Mutating a nanobody against an mRNA interferase

The target is an mRNA interferase from Gammaproteobacteria: MNRGDVYWVDLNPTQGSEINKQRPCVIVGATPINRARNTVVVVPLSTAARSRPPIVISVQCLGKQVAAICDQIRTVDKSRFMKSAGKLSTEDMDILDDSLRQILSL

The starting nanobody, numbered sequentially along its chain: EVQLVESGGGLVQAGGSLGLSCSASGLDFSENAVGWYRQAPGKQREFVARISFEGYPLYADTVKGRFTISRDNAKNTVYLQMNSLKPEDTAVYYCSSLSGGGENYWGQGTLVTVSS

The predicted pose of the binder on its target:
């Protein structure tokens, strides 16, 4: 699991009777940390959200333009990673990095 | 033409054990998470267990410590070992795999009956 890789992730609770929905997420955590821990830091992607830089940015994934919702950065347990969904380009990762720096005041 | 086929269901006494398997054609389990769900008569289908494509398991609280999910990618098969079975485990057990794009594939189900 490397920075820039995209996965379908189950963010729903495992309790109850509903069938889980998956959401695509891009890995933003450092690769050595991802390998050493059971959790990974991700940014969710959405097909429904409109771009609003720097908080919501447009990236290319799943064969189309999608929105990276940078202020929803979070940790996810590795048991919730369902399927690979490709990876973001270097250019999109650079844009994502700039947006994260802005929203986190770095 | 994805097909998931469950097997191993049957009648077992409470406290006993039973192993289920799920095999697939048209879908590569080495690239997909695979889950088990169950539905008792008159109840909603509920999550039981899932194993990620990298082998990380996840269990419902009601089965933790009693059930073990595993995978054999060479056989394109996922297993659910059920121990310390209780009458409330009686249900039809379904195998499911998640595709990219949000579609779920389902098997036809295998009946597990736990008698007291």
């Amino acid at each position: 699991m490397n920075r820039g890789d995209v996965y379908w992730v189950d963010l729903n609770p495992t309790q109850g009777s509903e069938i889980n929905k998956q959401r695509p997420c891009v890995i933003v955590g450092a690769t050595p940390i991802n390998r050493a821990r059971n959790t990974v830091v991700v940014v969710p992607l959405s097909t429904a959200a409109r771009s609003r830089p720097p908080i919501v940015i447009s990236v290319q994934c799943l064969g189309k333009q999608v929105a990276a919702i940078c202020d929803q950065i979070r940790t996810v347990d590795k048991s919730r990673f369902m399927k690979s969904a490709g990876k973001l380009s270097t250019e999109d990762m650079d844009i994502l990095d700039d947006s994260l720096r802005q929203i986190l005041s770095l | 033409e994805v097909q998931l086929v469950e097997s191993g269901g049957g009648l077992v006494q409470a406290g006993g054990s039973l192993g289920l398997s799920c095999s697939a054609s048209g879908l590569d389990f080495s690239e997909n998470a695979v889950g088990w769900y169950r539905q008792a008569p008159g109840k909603q289908r509920e999550f039981v267990a899932r194993i990620s494509f990298e082998g990380y398991p996840l269990y419902a609280d009601t089965v933790k410590g009693r059930f073990t999910i595993s995978r054999d990618n060479a056989k394109n098969t996922v297993y659910l070992q059920m121990n310390s079975l209780k009458p409330e485990d009686t249900a039809v057990y379904y195998c499911s795999s998640l595709s990219g794009g949000g579609e779920n594939y389902w098997g036809q189900g295998t009946l597990v009956t736990v008698s007291s």

All structures and binding effects described here are computed, not measured.

1. Q: In the binder's CDR2, R50 forms a salt bridge with target D10 and rests against target M82, while E54 grazes target M1. What does R50K + E54D do? A: It is predicted to be deleterious, and no reliable binding geometry emerges. Both charges are preserved, so arginine's reach or shape may matter, though the mutations are not separated. The start remains the running best.

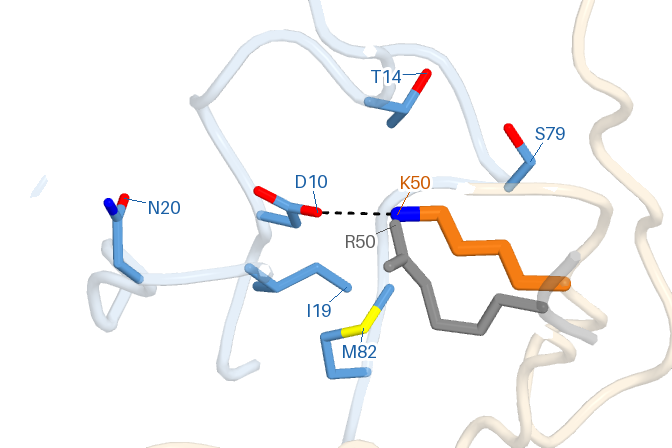
R50K, with the old side chain in gray, the new one in orange, and target residues including D10 and M82 in blue. Here and below, any dashes link polar atoms that lie close in one sampled model; the text goes by what most predictions agree on, which may be fewer bonds.

2. Q: Binder L58, also in CDR2, lies against target T14. How does L58R fare? A: The change is predicted to be neutral and is not kept. R58 meets target S79 but approaches the like-charged R80. Binder N32 gains packing against target K83, while binder Q44 loses target S17 and binder R50 loses its packing against D10. Gains and losses appear to cancel.

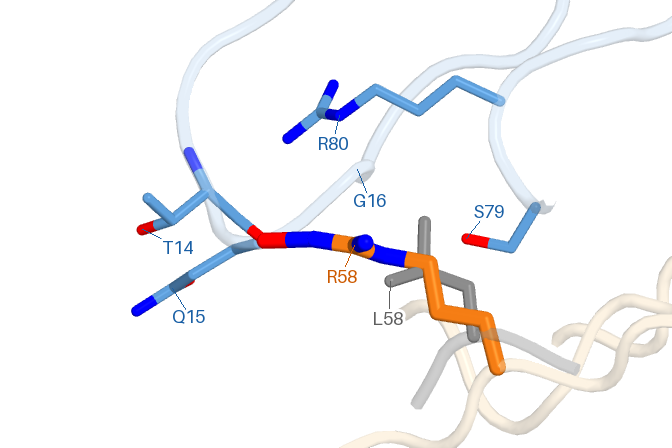
L58R with target T14, S79 and R80.

3. Q: What follows from R50T, at the binder residue that contacts target D10 and M82? A: The modelled interaction gets weaker, with no dependable placement of the binder. Short, uncharged threonine probably leaves D10 without a partner, and nothing else supplies one. R50 stays.

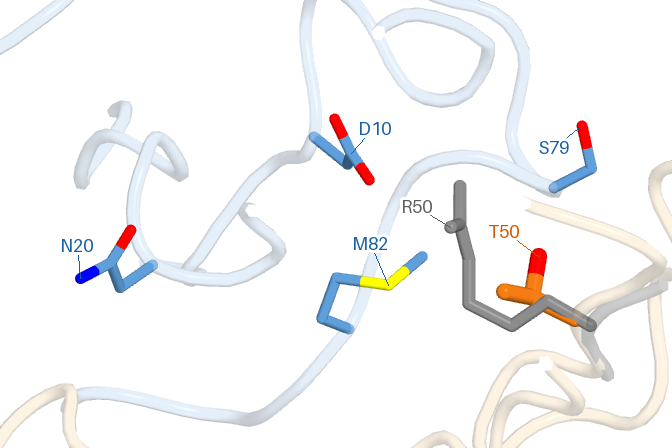
R50T with target D10, S79 and M82.

4. Q: Binder E31 in CDR1 brushes target M82 and K83, and Y56 in CDR2 leans on the target's helical K78 and S79. What is the effect of E31Y + Y56A? A: The pair is predicted to destabilize the complex and is dropped. The binding arrangement is uncertain. Losing the ring at 56 is a plausible cause, but the added bulk at 31 could also contribute.

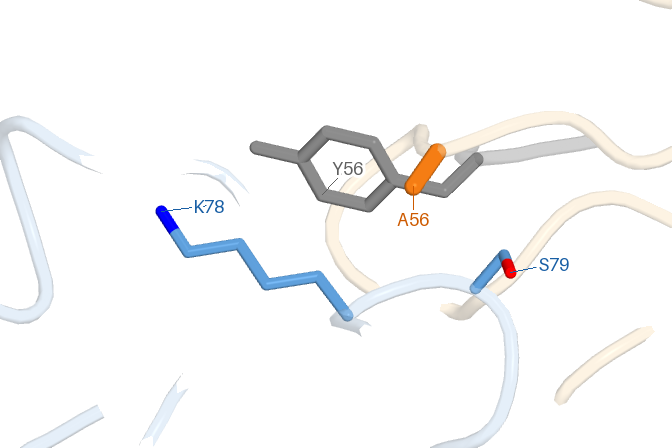
Y56A with target K78 and S79.

5. Q: G100 in the binder's CDR3 makes only glancing contact with target W8 and K83. What about G100L? A: Leucine is predicted to be deleterious, so glycine stays. No trustworthy model of the complex results, and the contacts offer no explanation.

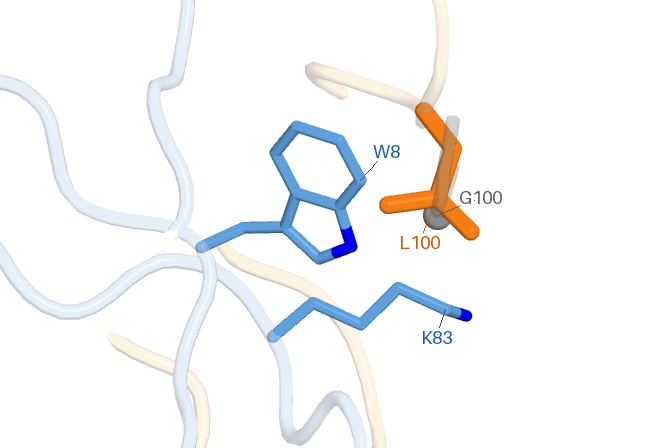
G100L with target W8 and K83.

6. Q: In CDR3, binder L98 sits against target Q22 and M82, and G101 skims target W8. How does L98V + G101D compare? A: The modelled interaction gets much stronger, and this variant becomes the running best. V98 keeps leucine's contacts and adds K83, while D101 still only skims W8. Binder N32 now presses against K83, G100 hydrogen-bonds to W8 through its backbone, and E103 forms a salt bridge with target K21. The loop seems to settle into a better shape, though neither mutation can be credited alone.

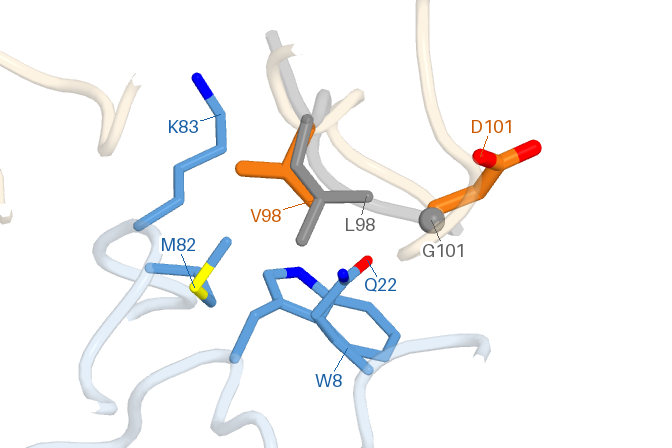
L98V + G101D with target W8, Q22, M82 and K83.

7. Q: Binder N104 in CDR3 hydrogen-bonds to target Q22. What does N104Y do? A: It is predicted to be beneficial and joins the running best. Y104 keeps that bond, adds hydrogen bonds to target D10 and N12, and lies against I19 and Q22. Binder D101 gains a backbone hydrogen bond with target K21, and binder L58 reaches target R80. Tyrosine likely suits this site because it combines a broad ring with a far-reaching polar tip.

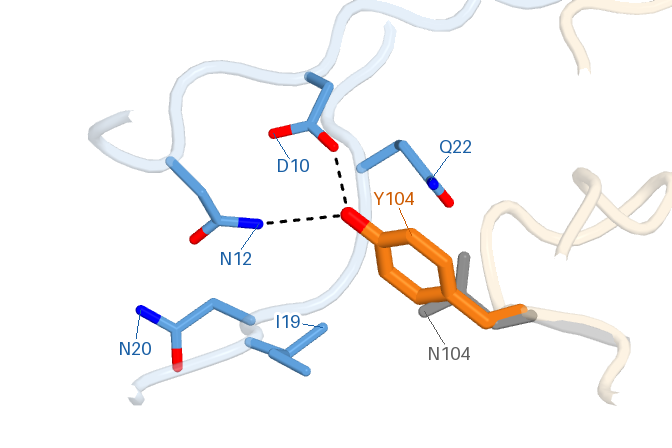
N104Y with target D10, N12, I19 and Q22.

8. Q: Binder Y56 rests on target K78 and S79, and L58 now touches target T14 and R80. How does Y56H + L58R fare? A: This variant is predicted to destabilize the complex and is set aside. H56 keeps tyrosine's contacts, but R58 lies against the positive R80, and binder Y104 loses its bond to target D10. With binder R50 still present, crowded positive charge may be responsible.

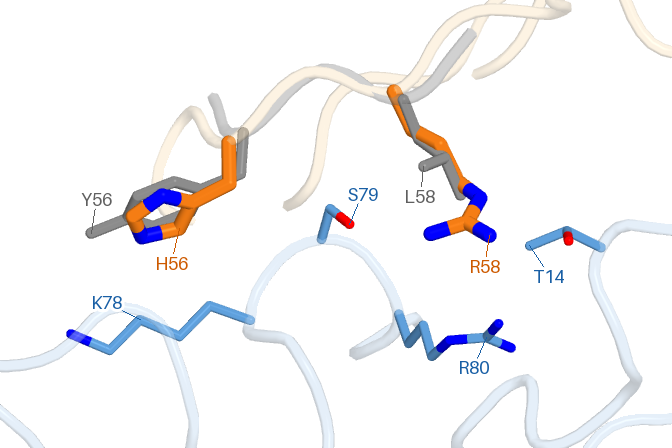
Y56H + L58R with target T14, K78, S79 and R80.

9. Q: In CDR3, binder S99 grazes target W8 and K83, G100 and D101 make backbone hydrogen bonds with W8 and K21, and Y104 engages D10, N12, I19 and Q22. What comes of S99D + G100A + D101T + Y104K? A: The modelled interaction gets much weaker, and no convincing arrangement is found. Removing tyrosine's ring and hydroxyl is a likely cost, but the other mutations could also reshape the loop. None is kept.

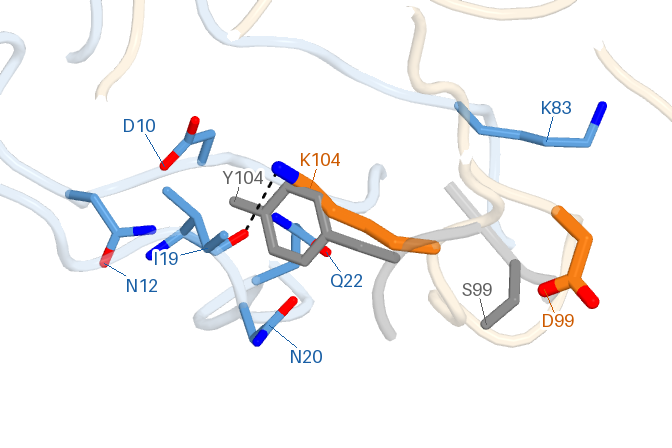
Y104K and S99D with target D10, N12, I19, Q22 and K83.

10. Q: Binder A33 in CDR1 rests against target M82, their backbones hydrogen-bonded, and L58 contacts target T14 and R80. What is the effect of A33V + L58D? A: The pair is predicted to be strongly deleterious and is discarded. The binder's position is unresolved. Branched valine might disturb the close backbone pairing, or aspartate might be repelled by target D10.

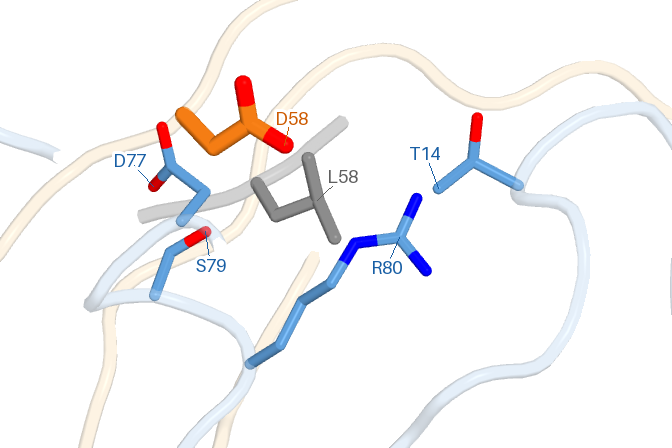
L58D with target T14, D77, S79 and R80.

11. Q: In CDR2, binder F53 nestles against target Y7, F81, M82 and K83, S52 brushes K78, S79 and F81, and E54 grazes M1. In CDR3, D101 has its backbone bond with target K21. What does S52G + F53Y + E54D + D101E do? A: It is predicted to destabilize the complex greatly, leaving no credible binding mode, and is not kept. A hydroxyl may fit poorly in F53's largely nonpolar site, or glycine may loosen CDR2, but the cause is not isolated.

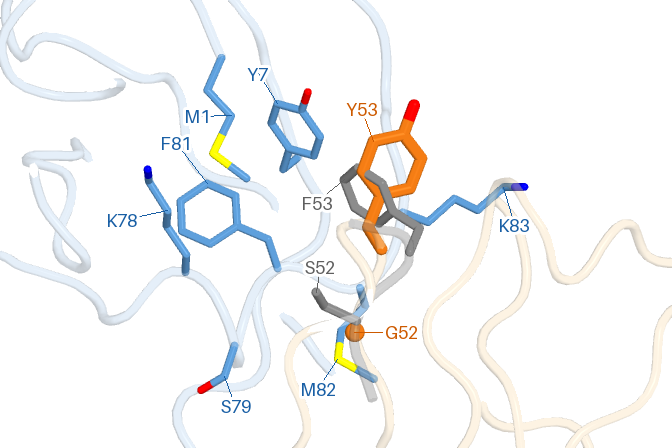
F53Y and S52G with target Y7, S79, F81, M82 and K83.

12. Q: Binder R50 contacts target D10 and M82, S52 lightly touches K78, S79 and F81, L58 meets T14 and R80, and E103 forms a salt bridge with K21. How does R50N + S52T + L58R + E103G compare? A: The set is predicted to stabilize the complex and becomes the running best. R58 takes over the salt bridge to D10 and lies against S79 and the like-charged R80. N50 hydrogen-bonds to the S79 backbone, and T52 rests against that residue. G103 makes little contact, but binder D101 now pairs with the charge of K21, and Y104 gains target N20. Binder F53 loses target F81, and the backbone bonds of G100 and D101 disappear. The partners of D10 and K21 are replaced, which may explain why R50 is dispensable here and why R58 fares better than it did alongside R50.

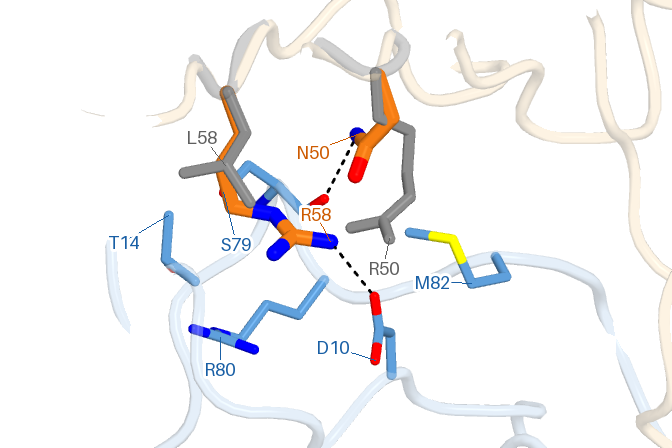
L58R and R50N with target D10, S79, R80 and M82.

13. Q: Binder Y56 still leans on target K78 and S79, and G100 lightly touches target W8 and K83. What about Y56H + G100E? A: The pair is predicted to be neutral, so the running best is unchanged. H56 preserves the contacts, E100 only grazes W8, and binder R58 replaces N50 in bonding to the S79 backbone. A smaller ring seems adequate at 56, and position 100 evidently accepts more than glycine.

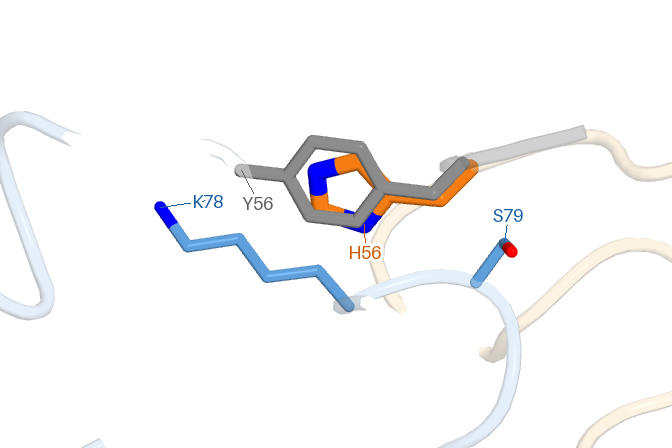
Y56H with target K78 and S79.

14. Q: Binder N32 hydrogen-bonds to target K83, T52 rests against S79, D101 pairs with K21, and G103 skims K21 and Q22. What follows from N32D + T52I + D101E + G103N? A: The modelled interaction becomes far weaker, with no reliable placement, and the variant is dropped. Isoleucine might crowd S79, or the longer glutamate might misalign the salt bridge. These possibilities cannot be told apart.

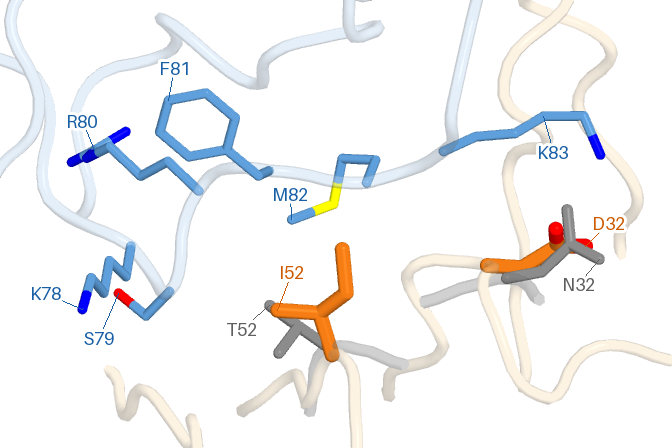
T52I and N32D, overlaid on the earlier design's pose, with target S79, M82 and K83.

15. Q: Binder N32 bonds to target K83, T52 touches S79, Y56 touches K78 and S79, and R58 forms a salt bridge with D10. How does N32A + T52G + Y56W + R58E fare? A: It is predicted to be strongly deleterious, gives no dependable geometry and is not kept. Charge reversal beside D10 is a reasonable suspect, although the lost side chains at 32 and 52 and the larger ring at 56 may also matter.

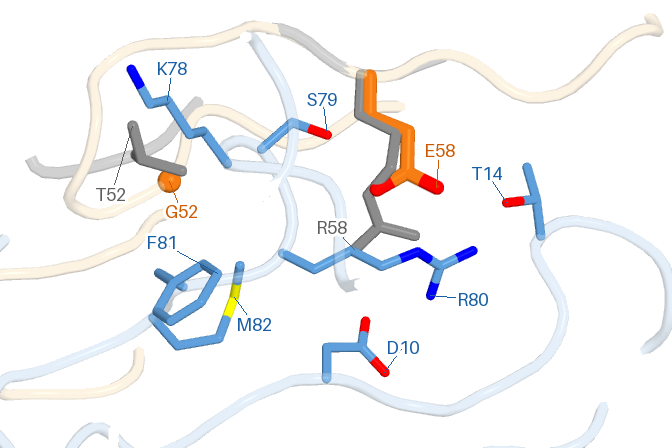
R58E and T52G, overlaid on the earlier design's pose, with target D10, S79 and R80.

16. Q: Binder N32 bonds to target K83, F53 lies against Y7, M82 and K83, G103 skims K21 and Q22, and Y104 engages N12, I19, N20 and Q22. What does N32Q + F53V + G103E + Y104K do? A: The modelled interaction gets weaker, and the running best stands. Q32 keeps the bond to K83, but V53 and E103 find no lasting contact, and K104 touches I19 and N20 without tyrosine's hydrogen bonds. Binder G100 regains its bond to target W8, while V98 loses K83, D101 its salt bridge and G102 its backbone pairing with Q22. Losing both aromatic rings probably outweighs the gains.

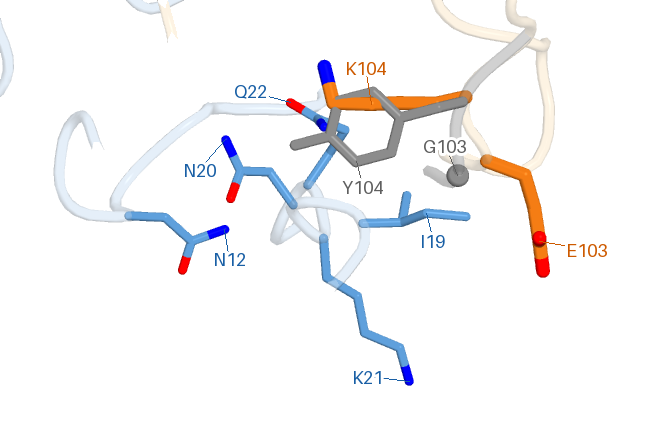
Y104K and G103E with target N12, I19, N20, K21 and Q22.

The best design overall is variant 12, which carries R50N + S52T + L58R + L98V + G101D + E103G + N104Y. It has a confidently modelled interface and is predicted to bind far better than the start.

Its sequence is: EVQLVESGGGLVQAGGSLGLSCSASGLDFSENAVGWYRQAPGKQREFVANITFEGYPRYADTVKGRFTISRDNAKNTVYLQMNSLKPEDTAVYYCSSVSGDGGYYWGQGTLVTVSS

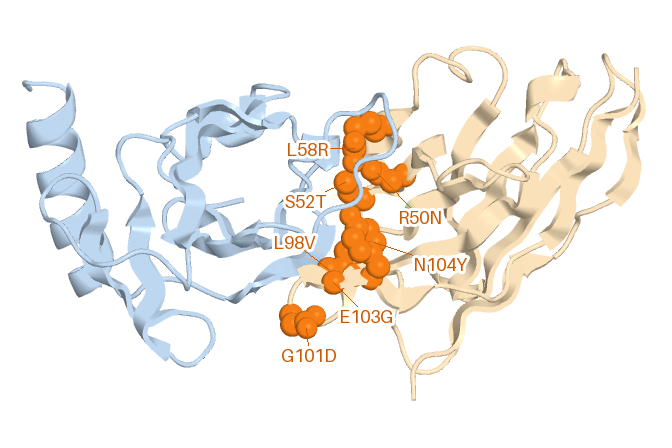
The final complex, with the target in pale blue, the binder in pale orange, and side chains that differ from the start as orange spheres.

The predictions favor a binder that grips both the target's K78–K83 stretch and its N12–Q22 loop. On the first, they favor phenylalanine at binder position 53, a modest ring at 56, small polar residues at 50 and 52, an amide at 32, alanine at 33 for backbone pairing, and compact valine at 98. On the second, they favor tyrosine at 104, the only beneficial mutation tested alone, with aspartate at 101 facing target K21 and glycine at 102 pairing with Q22. The binder's framework contributes too: Y37, R45 and W106 contact target I19, Q44 bonds to S17, and D61 bonds to Q15.

Target D10 appears to want an arginine partner, from binder position 50 or 58, with no predicted gain from having both. The predictions argue against leaving D10 unpaired and against leucine at 100. Less certainly, because the evidence comes from combined mutations, they also disfavor acidic residues at 58, glycine at 52, valine at 33, and removing the rings at 53, 56 or 104.